Engineer: The target is a glyoxalase superfamily protein from an unclassified Bdellovibrio, possibly just one domain of it: MSKNPPSRVDELKKRAKRFHKSALEQNKDLKLKDALNKIASLNGFANWRDLKKNLEETELFLNRGSGPSTMHWYRSYEEARRHAEEINGIIVPYQKDYFVGDEDYLRSLGLKKDDRDLALVGNDWSKPRDLEAFKRLQSKIVKFRESRQQK

The starting minibinder is: MSMPDLFLFFRAIVEDAADEEIEKLIKKGLKDKEKILKVYEKIAEKEAEKYAKKLFKEGYVKDAESFKNHLKKYSKYVYKDNKKEWIEFFS

Modelled complex:
């Protein structure tokens, strides 16, 4: 594991290019833009631009530097909720999935456990109780990442 | 590496392998959903086992068998997310 995973946008673009090449080999009249928009539609987005916007918004919560952890990734909201309750963790949405963030995860985002905005938002970031507090949390995460890059 | 990164790598690996094999099947005219699912299940099982062993050896997970089973469960959702694309877009 020496590299970061590809972004979801990059993965879907690669798939669209593969599908586009296959369509051309079958003499179908298809442009790459049409392949991208069809991939977006099949993934539940209006078009490729809408897909990119939504997926880029979720990238903020991804983090590097968390220690190894066993099984905190779920498709099922209920499984994520139960695990978050068990460890007093945060339900974090990512694309169609959820993961459970612990104190180490929050620290990796530059957030302190006693952050007032964390309390206002609650433990379920897929259903924040205070949207303005949630926006402030997101700004803190952005600033933390920027400060690490300017060293 | 973070916990989200582990699942994102697995999804990428399994999707890449499945895209290649399922494209071949559809080019041969095979659009039988049951056969496509069986091919996918073999790929997902193989990749889950290989990836779980790698992560255990590298110290990222404590129990290779338990993690493999979690990946297999997750791979069913990966199939559901992709089945429409595999059948409709390559058709």
């Amino acid at each position: 594991m020496s590299k970061n995973p590809p972004s979801r946008v990059d993965e879907l673009k690669k798939r669209a290019k593969r599908f586009h090449k296959s369509a051309l080999e079958q003499n179908k009249d298809l442009k790459l833009k049409d392949a991208l928009n069809k991939i977006a539609s099949l993934n539940g987005f209006a078009n490729w631009r809408d897909l990119k916007k939504n997926l880029e918004e979720t990238e903020l919560f991804l983090n590097r530097g968390s220690g190894p952890s066993t099984m905190h990734w779920y498709r099922s909201y209920e499984e994520a909720r139960r695990h978050a309750e068990e460890i007093n963790g945060i339900i974090v949405p990512y694309q169609k999935d959820y993961f459970v963030g612990d104190e180490d995860y929050l620290r990796s985002l530059g957030l302190k456990k006693d952050d007032r905005d964390l309390a206002l938002v609650g433990n379920d970031w897929s259903k924040p109780r205070d949207l303005e507090a949630f926006k402030r949390l997101q700004s803190k995460i952005v600033k933390f990442r920027e400060s690490r890059q300017q060293k | 590496m973070s916990m989200p990164d582990l699942f994102l790598f697995f999804r990428a690996i399994v999707e890449d392998a499945a895209d290649e094999e399922i494209e071949k099947l559809i080019k041969k005219g095979l659009k039988d959903k049951e056969k496509i699912l069986k091919v996918y299940e073999k790929i997902a099982e193989k990749e889950a086992e290989k990836y779980a062993k790698k992560l255990f050896k590298e110290g990222y997970v404590k129990d290779a068998e338990s993690f493999k089973n979690h990946l297999k469960k997750y791979s069913k959702y990966v199939y559901k997310d992709n089945k429409k694309e595999w059948i409709e877009f390559f058709s």

Nothing here is measured; all structures and effects on binding are model predictions.

Would P4Q/Y74E/F90D disrupt binding?

Analyst: Yes, predicted binding is far worse, so the starting design remains the template for further mutations. Binder Pro4 packs against target Trp73 and Phe99, Tyr74 against target Trp73 and Asp97, and Phe90 against target Phe19 and Ser22. With all three polar, the binder docks differently: Gln4 lies by target Lys28, and the other two find no steady partner. Losing nonpolar packing at several sites probably unseats it.

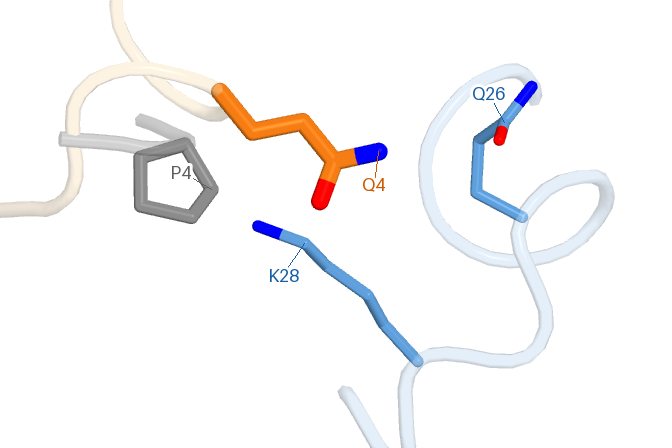
P4Q near target Gln26 and Lys28, with the old binder laid onto the new pose; old side chains are gray, new ones orange and target residues blue. Throughout, dashed lines are the polar contacts of just the one model drawn; the text counts only contacts that most of the models share.

Engineer: How does D5E/E20D rank against the template?

Analyst: About level in the predictions, so it is not kept. Binder Asp5 only rests on target Pro5, whereas the longer Glu5 also reaches Arg64 for a salt bridge and hydrogen-bonds to the Gly65 backbone. Asp20 turns a glancing contact with target Arg18 into a salt bridge. Losses elsewhere, including binder Lys27's bridge to target Glu25, may offset these gains.

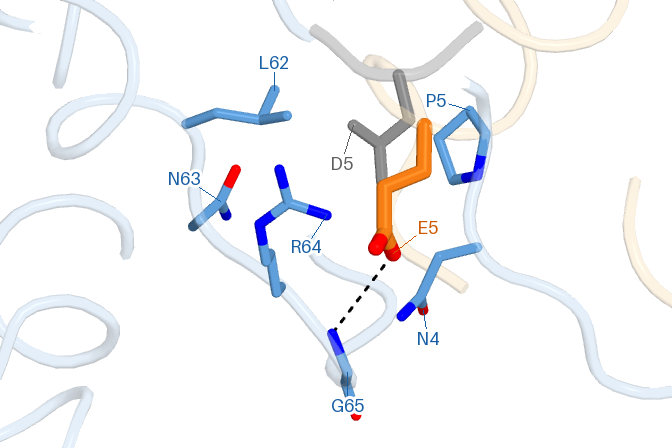
D5E beside target Pro5, Arg64 and Gly65.

Engineer: What does R11Y/D16F/D19S do to target engagement?

Analyst: It probably weakens it greatly, and the template stays. In the binder's first helix, Arg11, Asp16 and Asp19 form salt bridges with target Glu11, Lys14 and Arg15, respectively. All three charges disappear, and the model cannot place the variant reliably. This charged face of the target seems to need complementary partners.

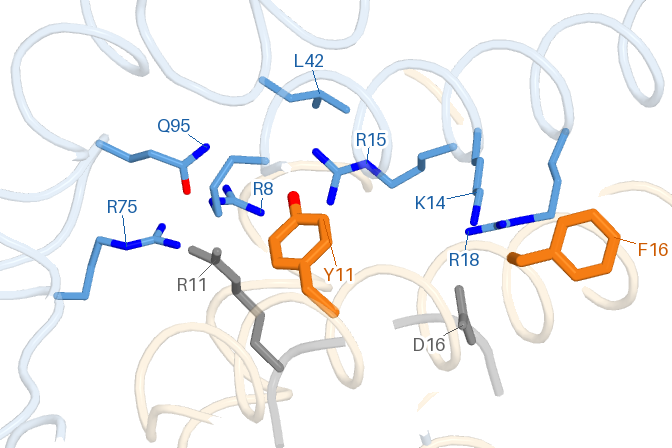
R11Y and D16F with target Arg8, Lys14, Arg15 and Arg18.

Engineer: Does E20R/Y74P improve affinity?

Analyst: No, predicted affinity drops sharply, and both mutations are discarded. No reliable docking emerges, so any explanation is inference. Binder Glu20 grazes target Arg18, which could repel an arginine. Proline at 74 gives up the tyrosine's packing on target Trp73 and hydrogen bond to Asp97, and may also distort the binder's third helix.

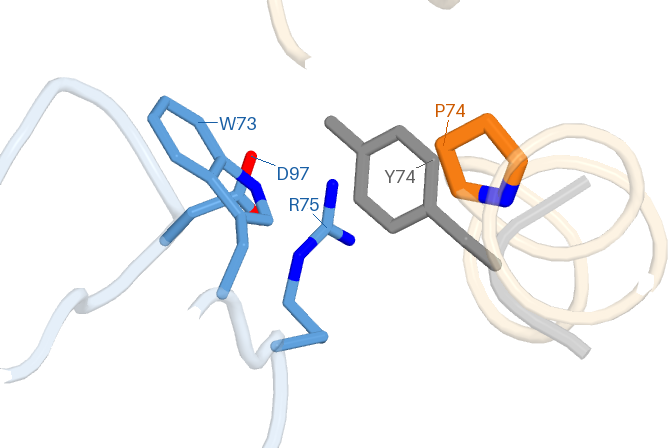
Y74P laid onto the earlier design's pose, near target Trp73, Arg75 and Asp97.

Engineer: Would D5E/F90L disrupt binding?

Analyst: No, it enhances predicted binding and becomes the template. Binder Glu5 again engages target Arg64 and Gly65, and now packs against Leu62 too. Leu90 gives up the phenylalanine's contacts with target Phe19 and Ser22, merely brushing Gln26 and Lys28. Elsewhere, binder Asp16 gains a bridge to target Arg18. D5E brought no gain alongside E20D, so I cannot credit it alone.

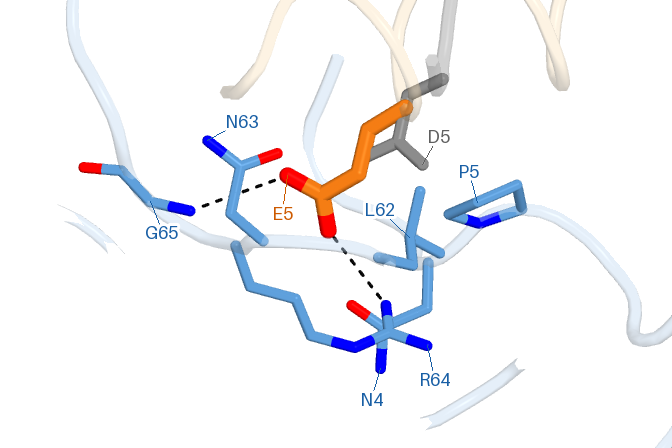
D5E with target Pro5, Leu62, Arg64 and Gly65.

Engineer: Where does E23D/Y77H/L90F rank?

Analyst: Below the template in predicted binding, so it is dropped. Binder Glu23 packs and pairs with target Arg18; the shorter Asp23 only hydrogen-bonds to Ser22. His77 keeps the tyrosine's packing on target Arg75 and hydrogen-bonds to Glu79, while the restored Phe90 finds no lasting contact. The lost salt bridge is one plausible cost.

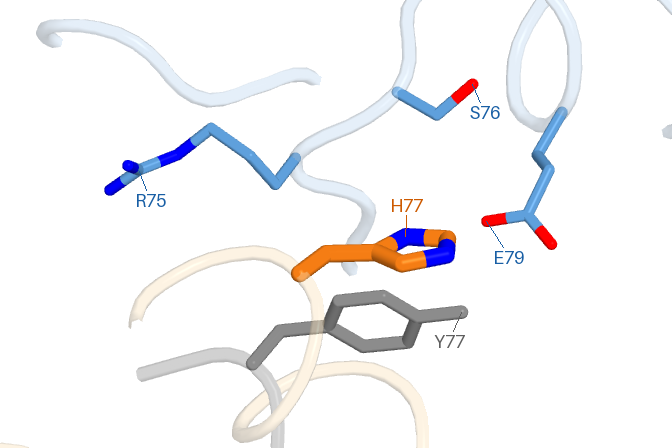
Y77H beside target Arg75, Ser76 and Glu79.

Engineer: What is the consequence of F7R/E85F for engagement?

Analyst: Probably much weaker engagement, so neither carries forward. Binder Arg7 stays against target Trp73, as Phe7 does, and adds a salt bridge to Asp97. Phe85 packs on target Arg15, Ile39 and Leu42, but cannot replace the glutamate's charge pairing with Arg15. Binder Leu8 also loses target Trp73. The new contacts apparently do not repay those losses.

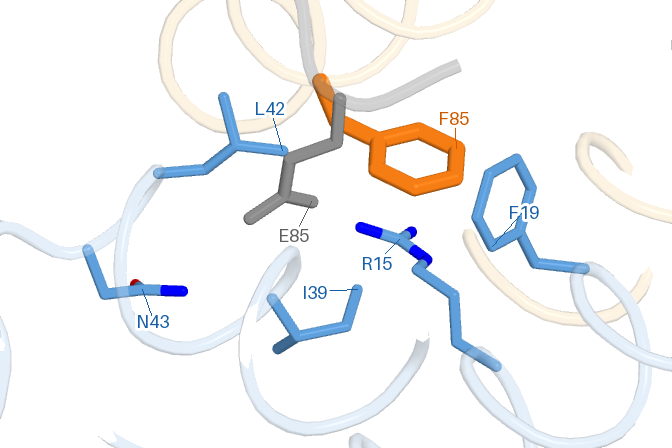
E85F among target Arg15, Phe19, Ile39 and Leu42.

Engineer: Does E5K/E88R raise affinity?

Analyst: No, computed affinity falls, and the template stands. Binder Lys5 trades target Arg64, Leu62 and Gly65 for a hydrogen bond to Asn4, and binder Ser2 lets go of target Asn63. In the third helix, Arg88 still touches target Leu42 but loses the glutamate's salt bridge to Lys38. Both reversals remove a partner for a positive target residue, which may explain the decline.

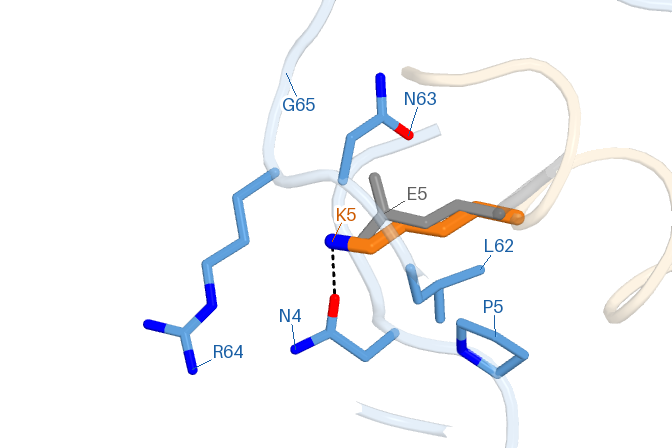
E5K near target Asn4, Pro5 and Arg64.

Engineer: Would R11Q/I26T/E88I disrupt binding?

Analyst: Yes, severely in the model, so it is set aside. Binder Arg11 pairs with target Glu11, packs on Arg8 despite their like charge, and hydrogen-bonds to Gln95; Gln11 only skims Arg8 and Glu11. Thr26 loosens the isoleucine's packing on target Gln26. Ile88 keeps target Leu42 but loses Lys38. Removing charge pairs from both helices is a likely cause.

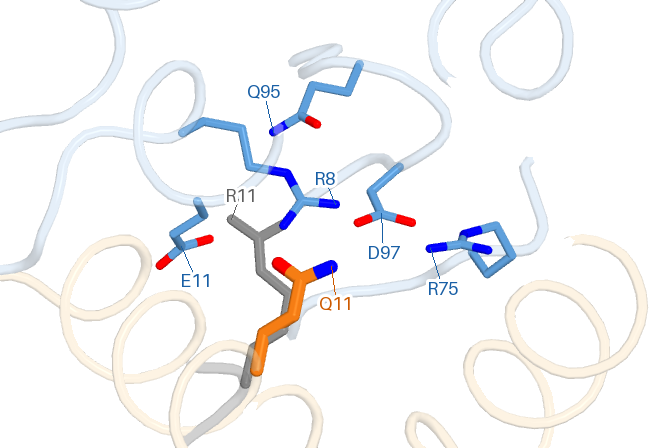
R11Q with target Arg8, Glu11 and Gln95.

Engineer: How should E5K/Y40L be ranked?

Analyst: Roughly level in predicted binding, leaving the template unchanged. Binder Lys5 again leaves target Arg64 for Asn4, and Leu40, in the second helix, loses the tyrosine's hydrogen bond to target Arg15. New bridges, such as binder Glu15 to target Arg75, may compensate. Since E5K is tolerated here, its earlier setback may owe more to E88R.

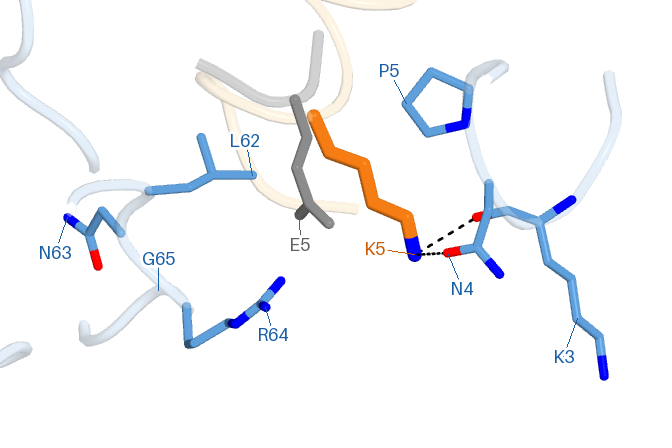
E5K near target Lys3, Asn4, Pro5 and Arg64.

Engineer: What happens to engagement with E5D/F7W?

Analyst: Probably little changes, and the pair is not adopted. Binder Asp5 keeps the hydrogen bond to target Gly65 but loses the Arg64 bridge and nearby packing, another sign that this bridge is dispensable. Trp7 lies against target Trp73 just as Phe7 does, suggesting room for a larger aromatic ring.

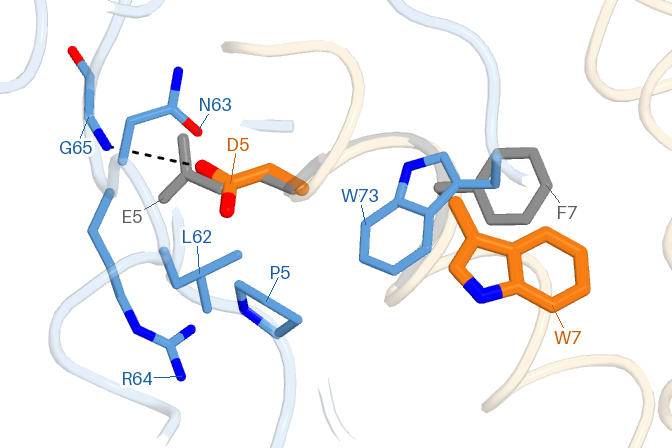
E5D and F7W with target Arg64, Gly65 and Trp73.

Engineer: Is affinity improved by E20F/Y77D/S91V?

Analyst: No, it is predicted to fall steeply, so the template holds. Binder Phe20 loses even the glutamate's light touch on target Arg18. Asp77 still lies against target Arg75 but puts a negative charge beside Glu79, where the tyrosine packs, and repulsion may follow. At the binder's end, Val91 loses the serine's backbone hydrogen bond to target Lys28.

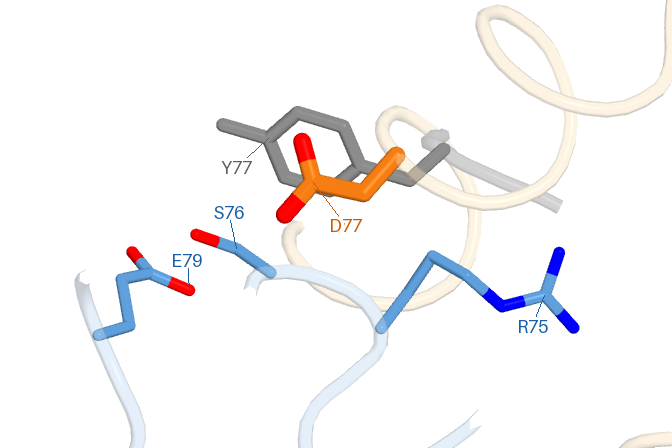
Y77D beside target Arg75, Ser76 and Glu79.

Engineer: Would F9Y/E20D/H70F disrupt binding?

Analyst: No, modelled binding improves, and this becomes the template. Binder Tyr9 keeps the phenylalanine's packing on target Met1 and Pro5, though not Asn4. Phe70 settles against target Met71, replacing the histidine's contacts with His72, Trp73 and Tyr74. Asp20 forms a salt bridge with target Arg18, as does binder Asp19. Nonpolar packing and extra charge pairing could both help, but no mutation is isolated, and E20D was earlier part of a level result.

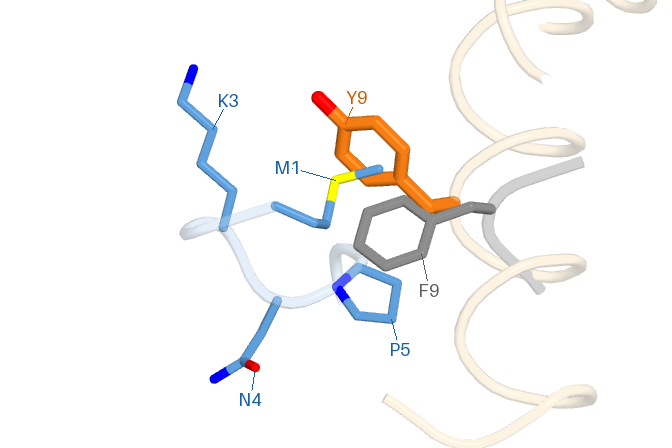
F9Y beside target Met1, Lys3, Asn4 and Pro5.

Engineer: Where would you place R11K/I26V/K73R?

Analyst: Far below the template in the predictions, so it is not retained. Binder Lys11 keeps the hydrogen bond to target Gln95 and the like charge near Arg8, yet loses the arginine's packing and Glu11 salt bridge. Position 26 still only brushes the target, and position 73 has no steady contact either way. Binder Ser2 also releases target Asn63 and Gly65. Positive charge alone may not suffice at 11.

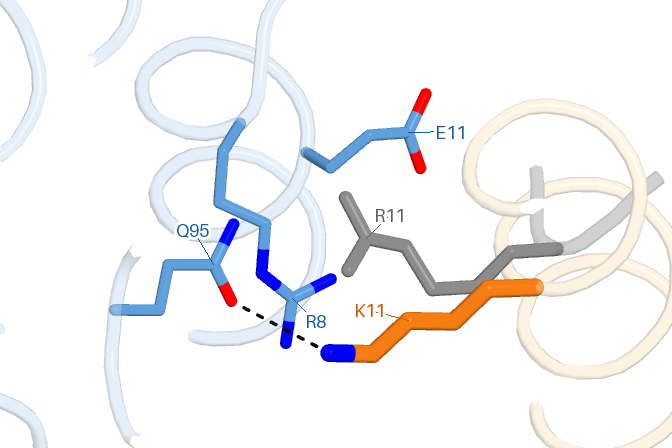
R11K with target Arg8, Glu11 and Gln95.

Engineer: What follows for engagement from L8Q/K73R?

Analyst: Probably far weaker engagement, and the template is unchanged. Binder Leu8 nestles among target Pro5, Leu62, Trp73 and Tyr94; Gln8 exchanges all that for a hydrogen bond to Tyr94. Binder Arg73, whose predecessor has no steady partner, just grazes target Trp73. A polar amide in this hydrophobic pocket is the likelier problem, although K73R appears in both of these steep declines and cannot be cleared.

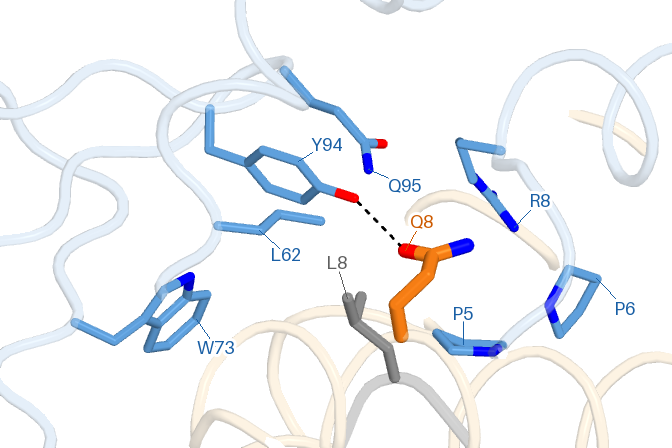
L8Q among target Pro5, Leu62, Trp73 and Tyr94.

Engineer: Does Y51L/Y60W improve affinity?

Analyst: No, expected affinity drops, so neither is kept. Binder Tyr51, in the second helix, and Tyr60, in the following loop, both pack against target Met1. Leu51 loses contact, and Trp60 lies against target Gly67 and Pro68 instead. Binder Pro4 also loses target Asn63 and Phe99. The tyrosines may help seat the binder by holding the target's N-terminus.

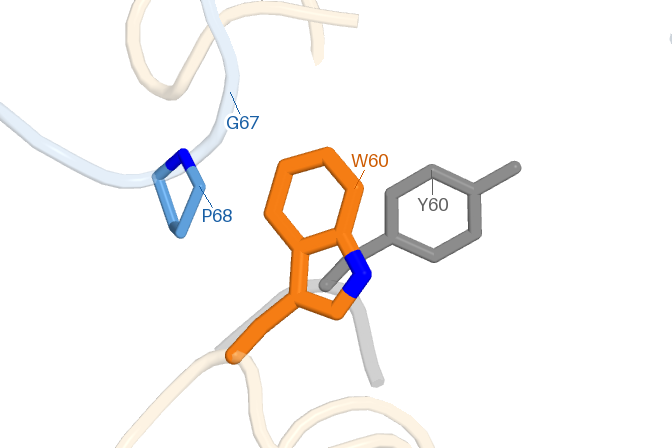
Y60W near target Gly67 and Pro68, with the old binder laid onto the new pose.

Engineer: Which design is best overall?

Analyst: The template from round 13, carrying D5E/F9Y/E20D/H70F/F90L. Its predicted binding is far better than the starting design's, and its interface is modelled with confidence. Its sequence is: MSMPELFLYFRAIVEDAADDEIEKLIKKGLKDKEKILKVYEKIAEKEAEKYAKKLFKEGYVKDAESFKNFLKKYSKYVYKDNKKEWIEFLS

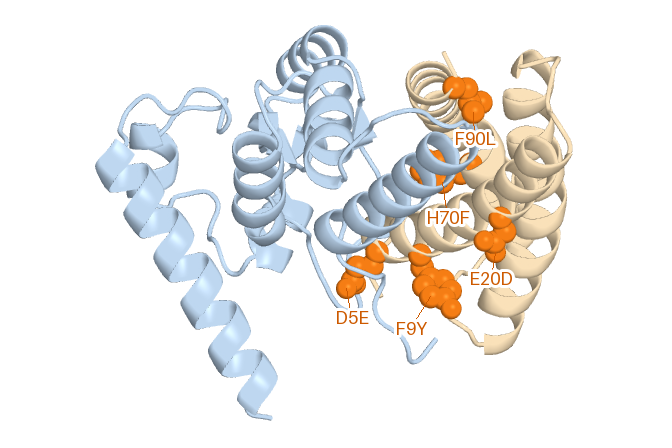
The whole final complex, with the target pale blue, the binder pale orange and side chains that differ from the start as orange spheres.

Engineer: What does this target want from a binder?

Analyst: The predictions favor two nonpolar patches with matched charges between them, though mutations always came in groups, so single positions remain inferences. Around target Trp73, they favor binder Pro4, a hydrophobic Leu8, and aromatic rings at 7 and 74, with Phe70 on nearby Met71. At the other patch, binder Phe89 packs among target Phe19, Ala35 and Ile39, although it was never varied.

The target's Arg8, Lys14, Arg15, Arg18 and Lys38 are best met by acidic binder residues at 15, 16, 19, 20, 23, 85 and 88. Binder position 11 appears to want arginine specifically, for target Glu11 and Gln95, and tyrosines at 51 and 60 are favored against target Met1. Binder position 5 is more forgiving.

The predictions argue against polar residues in the Leu8 pocket, proline or glutamate at binder 74, aspartate at binder 77 beside target Glu79, and replacing those acidic binder residues with hydrophobic or positive ones, except that position 15 was never tested.